# Antibody side chains at the surface of a Puccinia Sen15 domain protein

On this target, a Puccinia protein containing a tRNA-splicing endonuclease subunit Sen15 domain, the antibody Fv covers a largely hydrophobic patch of strands and loops, bordered by helices and charged side chains. All structures and binding effects described here come from computation, not experiment.

Target: MSEETNERTLREAADEVPAQAASLLHAFSDLTAAQGWKHVKVQTFPTGRPSPSRLAILRGTPSPSGGERIVYPMSLHQPTNFQTLSEIFPAIGLGPGSKVLLAIVSSDSSIVYYELSEGIVSPKEVPE

Starting Fv: VH: QVQLQQPGAELVKPGASVKLSCKASGYNFTYFPMHWVKQRPGHGLEWIGEINPYRGRINYNEKIQKKATLTADKSSSTAFMQLSSLTSEDSAVYYCARIEKVSFDVVWGAGTTVTVSS VL: DILLTQSPAILSVSPGERVSFSCRASQSKFIEVHWYQQRTNGSPRLLIKYNDELESGIPSRFSGSGSGTDFTLSINSVESEDIANYYCQQVNYFPFTFGSGTKLEIK

Predicted structure:
């Protein structure tokens, strides 16, 4: 996918998920430019809920031997509740034992990655 | 090997109900939603809805909301769809499909042919 | 609802020809399409996912392209085993929808 196509696709996805838009853009840049991930792709999903009605994720390969990882971008200032985080796995169709990296973007644009796993840890223990 | 087993055929009378089954094997049943799709002859494919067996979350196609009821039994790894108040327009093949939406890994059942006839 | 309109309804080509299937979305929203083959009396078989990703085990003569509202499935050299109906699907917005379908025939 060309650089122009990736930029247009990323902007289109960000428009569909306004609460995640800034964190999505920052996380995409960090994964591709700073972390050197390959084949980074944005995807959006309906939640079946009124709020949030949609979620976005990034998927990509951290290393040639490492396999694909799934990243959920969020901001530290994003209105976060337990219900929102507990909807990630059902919305993307992943069950217990699956893993997602949270990309938590701070106000200074720094990003902390945190591994979220349903089924090993109670959903209420997911970072807010 | 992921497999979804569906009965081949159901013959039912107008006005009755039928409960279609989809037995999953080869993966953890609770990890992925099960989808149901209707195909009338000559009409293509119509999404009925999905059920996530882990917590029972259901999303229906609202145009057919009152026709179908989705359930799942974790202990038997079986998804069910009940169709009620059957008419000739319900005569179709009904597929179940397991769809993993991130990498889009899809497995389809062979379909159950429902025939509504007096 | 996002309506997916496939055209033409029937494609009739000779063996070895290149063929393209069109899928058009009714709304300009962020969507990606998945392409299925369905032979007579068969279940749908996934060919292409997320516009252009070839499914494992599918011959390389199949390819996908497109974005926005216009999406294309192509077979670069049609074989007799390709006689089937072809459907596009979106799963980005509820209700999930399939295209109207295109039947491929060999002359």
């Amino acid at each position: 996918m060309s650089e122009e196509t990736n930029e247009r696709t990323l902007r289109e996805a960000a428009d569909e998920v306004p609460a995640q838009a800034a964190s999505l853009l920052h996380a995409f840049s960090d994964l591709t430019a700073a972390q050197g991930w390959k084949h980074v792709k944005v995807q959006t999903f309906p939640t079946g809920r009124p709020s949030p009605s949609r979620l976005a994720i990034l998927r990509g390969t951290p290393s040639p031997s490492g396999g694909e990882r799934i990243v959920y971008p969020m901001s530290l200032h994003q209105p976060t509740n337990f219900q929102t985080l507990s909807e990630i796995f059902p919305a993307i169709g992943l069950g217990p034992g699956s893993k997602v990296l949270l990309a938590i973007v701070s106000s200074d644009s720094s990003i902390v990655y945190y591994e979220l796993s349903e089924g090993i840890v109670s959903p209420k223990e997911v970072p807010e | 090997q992921v497999q979804l087993q569906q009965p081949g055929a159901e013959l039912v009378k107008p006005g009755a109900s039928v409960k279609l089954s989809c037995k999953a094997s080869g993966y953890n049943f609770t990890y992925f939603p099960m989808h149901w799709v209707k195909q009338r002859p000559g009409h293509g494919l119509e999404w009925i809805g999905e059920i996530n067996p882990y917590r029972g979350r259901i999303n229906y196609n609202e145009k057919i909301q009152k026709k179908a009821t989705l359930t799942a039994d974790k202990s038997s790894s079986t998804a069910f769809m009940q169709l009620s108040s059957l008419t000739s327009e319900d005569s179709a093949v009904y597929y179940c499909a397991r769809i993993e939406k991130v990498s889009f890994d899809v497995v389809w059942g062979a379909g159950t042919t429902v025939t509504v006839s007096s | 609802d996002i309506l997916l309109t496939q055209s033409p309804a029937i494609l009739s080509v000779s063996p070895g020809e290149r063929v393209s299937f069109s899928c058009r979305a009714s709304q300009s929203k962020f969507i990606e399409v998945h392409w299925y083959q369905q032979r007579t009396n068969g279940s749908p078989r996934l060919l292409i996912k997320y516009n252009d990703e070839l499914e494992s085990g599918i011959p390389s003569r199949f390819s996908g392209s497109g974005s926005g509202t216009d999406f294309t499935l192509s077979i670069n050299s049609v074989e007799s085993e390709d006689i089937a109906n072809y459907y596009c699907q979106q799963v980005n917005y509820f209700p999930f929808t399939f295209g109207s379908g295109t039947k491929l025939e060999i002359k």

Numbering is sequential along each chain. Binder residues are marked HC (heavy chain) or LC (light chain), and unmarked residues belong to the target. Each candidate is built from and compared with the reference, the best design up to that point.

## LC E32→K + LC F94→R

LC E32 forms a salt bridge with K41, while LC F94 rests against P46 and G48. The pair brings a large predicted loss and is discarded.

No reliable pose emerges. The new lysine may repel K41, and arginine may be a poor substitute for a ring lying against proline, but these effects cannot be separated.

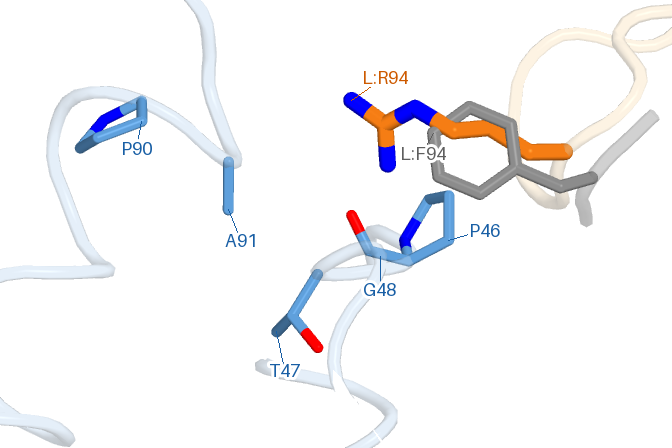
LC F94→R overlaid on the reference pose near P46 and G48, with the old side chain gray, the new one orange and target residues blue. Each close-up shows one of several predicted models, with close polar atoms joined by dashes; the discussion ignores those that don't recur across predictions.

## HC I58→T + LC F30→S + LC V91→S

LC F30 lies against T9, E12 and A13 of a helix and T44 of a strand. LC V91 grazes P46, and HC I58 has no lasting target contact. Predicted affinity is essentially unchanged, so the reference stays.

LC S30 hydrogen-bonds to E12, perhaps offsetting the lost ring. The other replacements remain peripheral, and LC Y50 stops packing against K41.

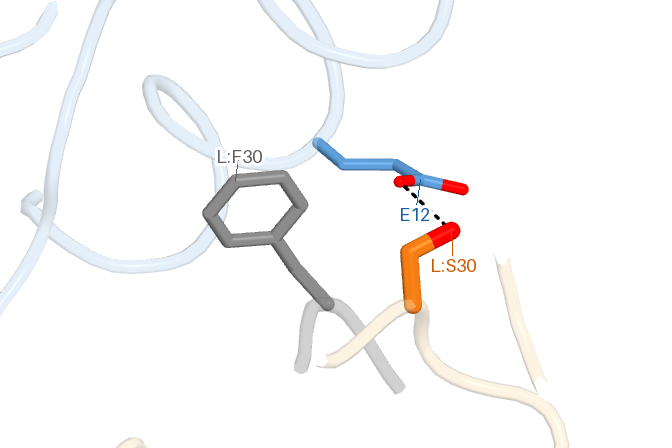
LC F30→S beside E12, with the old binder overlaid on the new pose.

## HC Y31→E + LC F30→Y

HC Y31 covers G95 and P96 and hydrogen-bonds to both backbones, while LC F30 bridges helix and strand. These replacements are predicted to be harmless but offer no advance, and are left behind.

HC E31 retains only the backbone bond to G95. LC Y30 keeps most of the earlier packing and adds hydrogen bonds with E16 and the V42 backbone, so the changes may cancel.

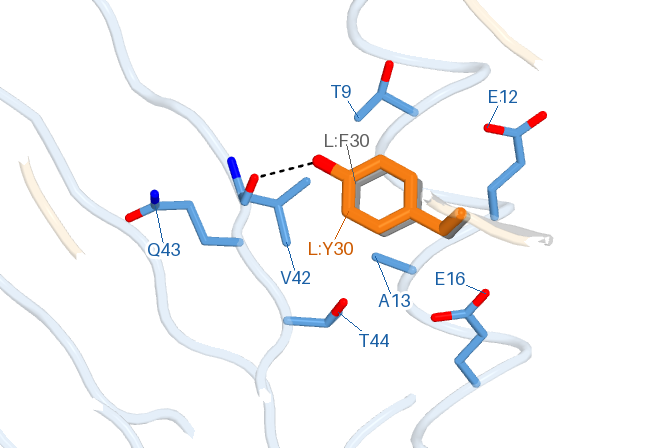
LC F30→Y among T9, E12, E16, V42 and T44.

## HC V102→G + LC F30→R + LC Y50→K

HC V102, in the third heavy-chain loop, nestles among F45, I57, R59, I70 and I92, its backbone bonding to Q43 and R59. LC Y50 contacts K41 and Q43, and LC F30 meets the helix. The modelled interface deteriorates sharply, and the reference stands.

The candidate has no dependable pose. Glycine would vacate a hydrophobic pocket and lysine would add positive charge beside K41, although neither can be blamed individually.

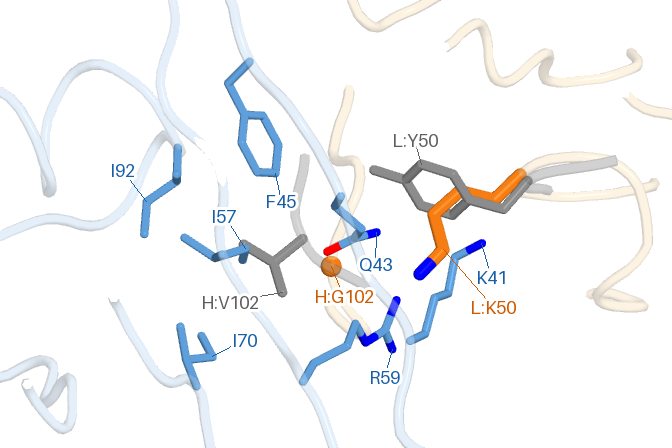
HC V102→G and LC Y50→K overlaid on the reference pose near K41, Q43, F45, I70 and I92.

## HC N52→G + HC V102→Y

HC N52 only brushes P90, whereas HC V102 occupies the pocket lined by F45, I70 and I92. This combination is predicted to diminish binding greatly and is dropped.

Again, no trustworthy pose results. Tyrosine may be too bulky where glycine is too small, though the accompanying replacements leave this unproven.

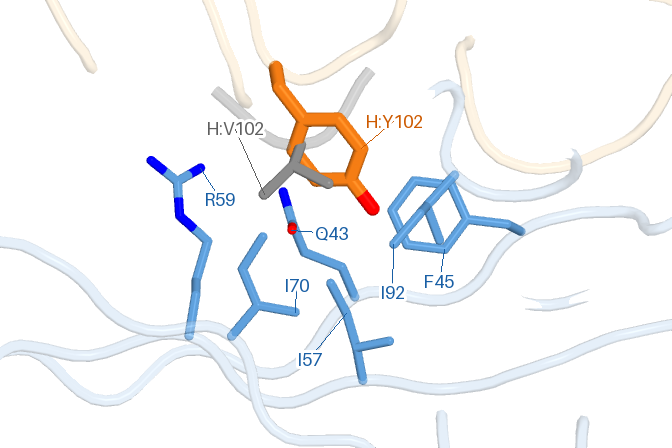
HC V102→Y overlaid on the reference pose among F45, I57, R59, I70 and I92.

## HC M34→I + HC E100→I + LC Y93→H

HC M34 makes no steady target contact, HC E100 sits against L94, and LC Y93 packs against R54 while hydrogen-bonding to E16. Predicted affinity increases, and the candidate becomes the reference.

LC H93 both packs against and hydrogen-bonds to R54. HC I100 skims I92 and G93, HC I34 stays out of contact, and HC V102 exchanges its backbone bond to Q43 for one to I92. Removing a charge beside a hydrophobic patch may help, as may the histidine bond, but neither is isolated.

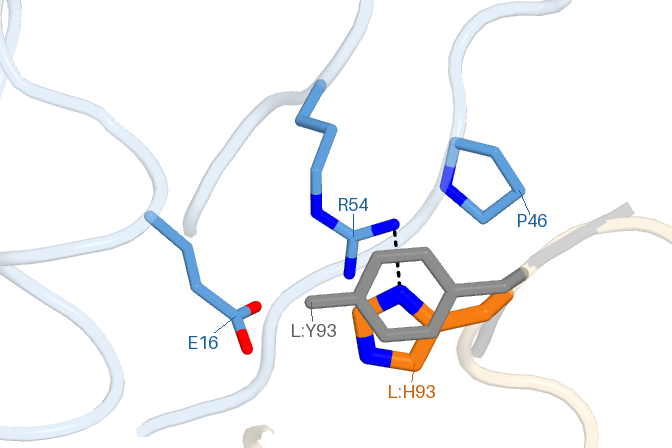
LC Y93→H near E16, P46 and R54.

## HC S103→Y + LC E32→D

HC S103 scarcely reaches R59, while LC E32 pairs with K41 and hydrogen-bonds to Q43. The result is a predicted gain, and both replacements are carried forward.

HC Y103 spreads over I70 and L94, and HC V102 regains its bond to Q43. Because the shorter LC D32 loses steady target contact, the added hydrophobic coverage is the likelier cause. The LC E32 salt bridge appears dispensable in this setting.

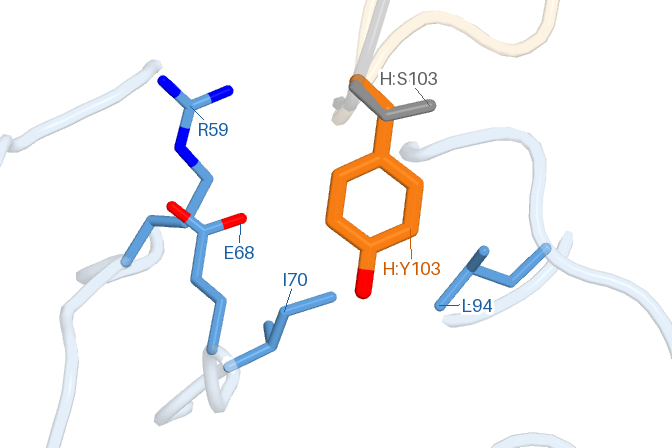
HC S103→Y near R59, E68, I70 and L94.

## HC F32→Y + HC G56→D

HC F32 leans on L94 and G95, and HC G56 has no persistent target partner. Predicted binding hardly moves, leaving the reference in place.

HC Y32 still meets L94, and HC D56 finds no partner. The added polar groups seem to contribute little.

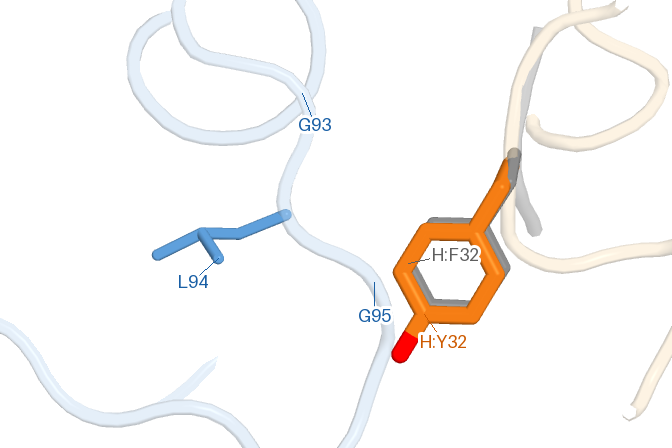
HC F32→Y beside G93, L94 and G95.

## HC F32→V + LC F30→H

HC F32 covers L94 and G95. LC F30 now spans T9, E12, A13 and V42 through T44, with its backbone bonded to E16. There is neither a predicted gain nor a loss, and the pair is not retained.

HC V32 merely grazes G93, and the HC R55 salt bridge with E118 disappears. LC H30 keeps much of the packing and hydrogen-bonds to T44, which may compensate.

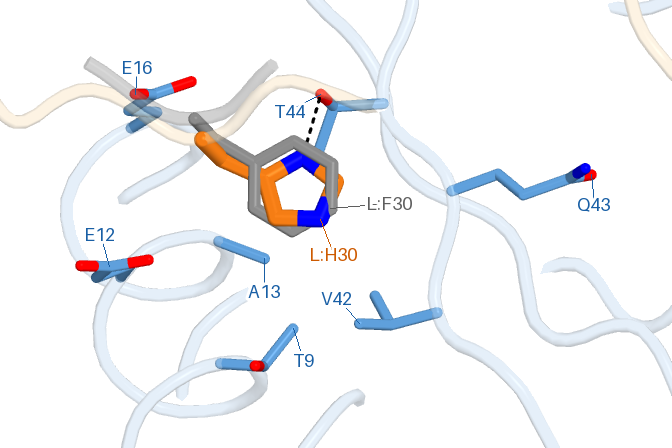
LC F30→H among E12, A13, E16, Q43 and T44.

## HC N52→V + HC Y54→V

HC N52 lies at the edge of P90, and HC Y54 rests on I120. The replacements are predicted to be harmless, without displacing the reference.

Neither valine holds a target contact, while LC Y50 and LC D52 gain hydrogen bonds elsewhere. The original side chains probably contribute little.

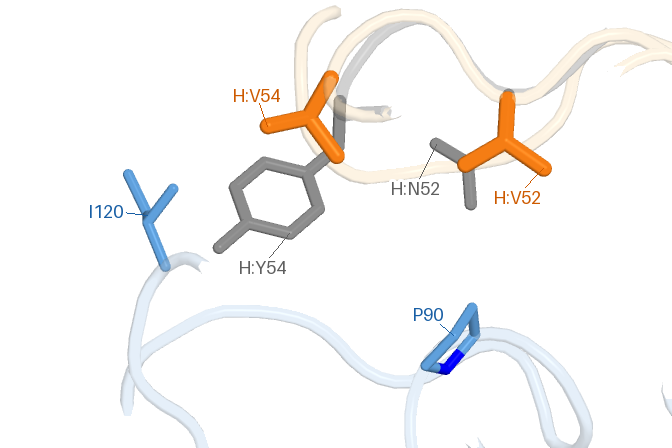
HC Y54→V and HC N52→V near P90 and I120.

## LC E55→D + LC V91→S

LC E55 has no stable contact with the target, and LC V91 only skirts P46. The modelled interface improves, making this candidate the reference.

Neither replacement adds a direct contact, so local chemistry does not explain the gain. Hydrogen bonds appear from LC Y50 to K41, LC D52 to E3 and LC N92 to T44, suggesting a subtle repositioning of the loops. LC V91→S also featured in an earlier neutral candidate, so its role is uncertain.

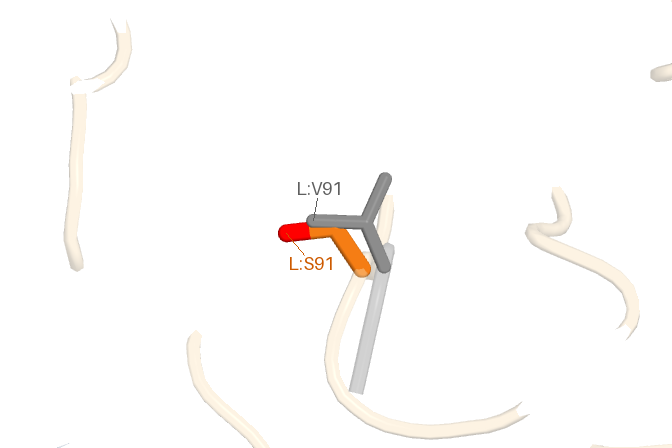
LC V91→S, with no target residue near enough to be drawn.

## HC Y103→T + LC F30→W

HC Y103 covers R59, I70 and L94, while LC F30 lies between the helix and V42 and T44. A large predicted loss follows, and the candidate is set aside.

HC T103 only brushes R59 and E68, and several light-chain hydrogen bonds vanish. LC W30 makes broad contact, which points to the missing tyrosine, although the bulky tryptophan could also disturb its neighbours.

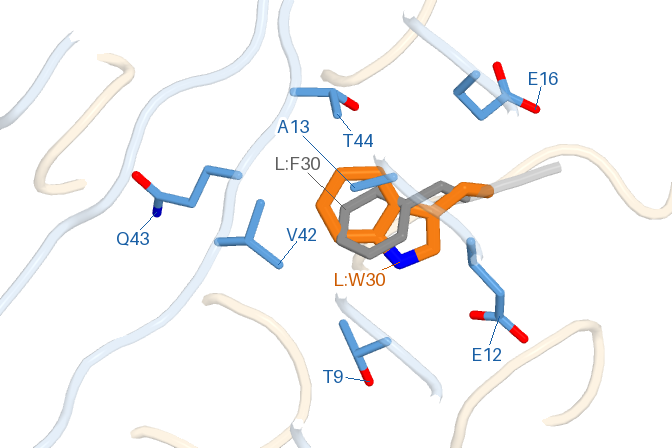
LC F30→W among T9, E12, A13, E16 and V42 through T44.

## HC Y31→H + HC F32→I + HC R57→L

HC Y31 meets P96 and HC F32 meets L94. HC R57 forms a salt bridge with E87 but also presses against the like-charged R49. Predicted affinity stays about level, and the reference is kept.

HC H31 covers G95 and P96, whereas HC I32 and HC L57 make only glancing contact. Relief of repulsion from R49 may balance the lost attraction to E87.

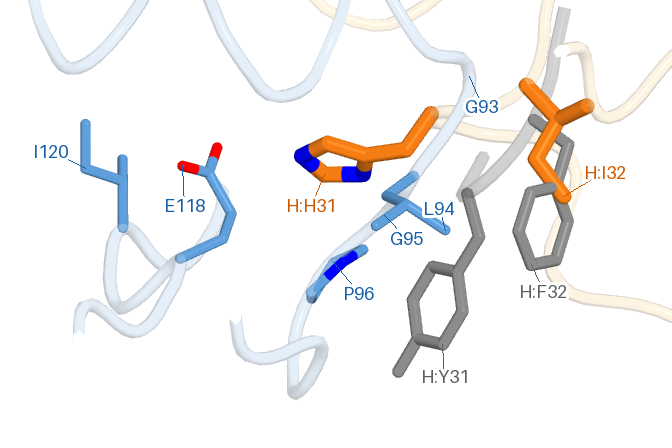
HC Y31→H and HC F32→I near G93, L94, G95 and P96.

## HC Y103→D + LC F30→N

HC Y103 lies across R59, I70 and L94, and LC F30 spans helix and strand. Together the replacements are predicted to be harmful and are not adopted.

The pose shifts. HC D103 hardly reaches R59, while LC N30 retains contacts with E12 and E16. Since a small polar residue at LC 30 is tolerated in an earlier candidate, uncovering I70 and L94 is the more plausible cause.

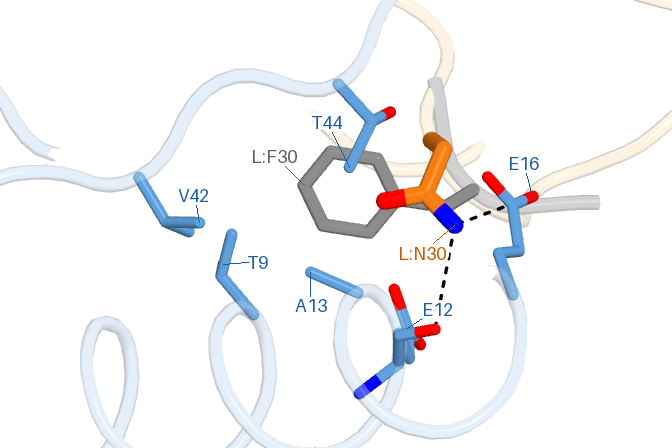
LC F30→N near T9, E12, E16 and T44.

## The resulting design

The best design carries HC M34→I + HC E100→I + HC S103→Y + LC E32→D + LC E55→D + LC V91→S + LC Y93→H. It shows a large predicted gain over the start, with a confidently modelled interface.

Final Fv: VH: QVQLQQPGAELVKPGASVKLSCKASGYNFTYFPIHWVKQRPGHGLEWIGEINPYRGRINYNEKIQKKATLTADKSSSTAFMQLSSLTSEDSAVYYCARIIKVYFDVVWGAGTTVTVSS VL: DILLTQSPAILSVSPGERVSFSCRASQSKFIDVHWYQQRTNGSPRLLIKYNDELDSGIPSRFSGSGSGTDFTLSINSVESEDIANYYCQQSNHFPFTFGSGTKLEIK

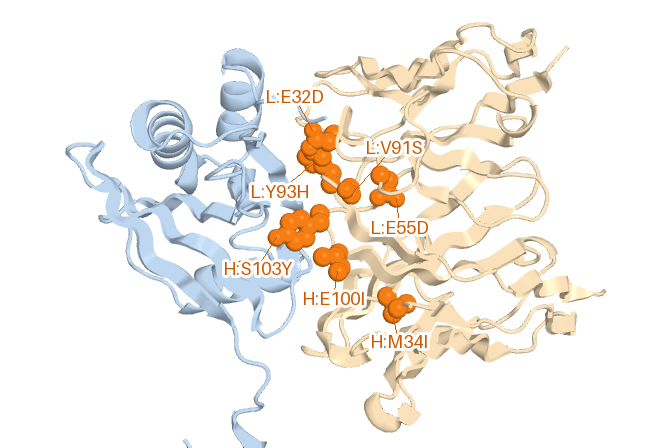
The whole final complex, with the target pale blue, the binder pale orange and side chains that differ from the start as orange spheres.

## What the predictions favor

The predictions favor hydrophobic coverage of F45, I70, I92 and L94. This means a compact nonpolar side chain at HC 102 and an aromatic one at HC 103, with HC K101 alongside bonding to the target backbone. Isoleucine at HC 100 and histidine at LC 93, facing R54, belong to an improved combination.

Around this core, LC F94 covers P46, LC Y50 bonds to K41 and Q43, and the acidic LC D52 and LC E53 meet K41, with the latter also reaching R59. These contacts describe the model, but none is tested alone. HC 31, 32, 52, 54 and 57 appear permissive, and LC 30 accepts serine, tyrosine or histidine.

The changes to avoid, all inferred from combined replacements, are glycine or a bulky ring at HC 102, small polar or acidic residues at HC 103, positive charge facing K41, and arginine at LC 94.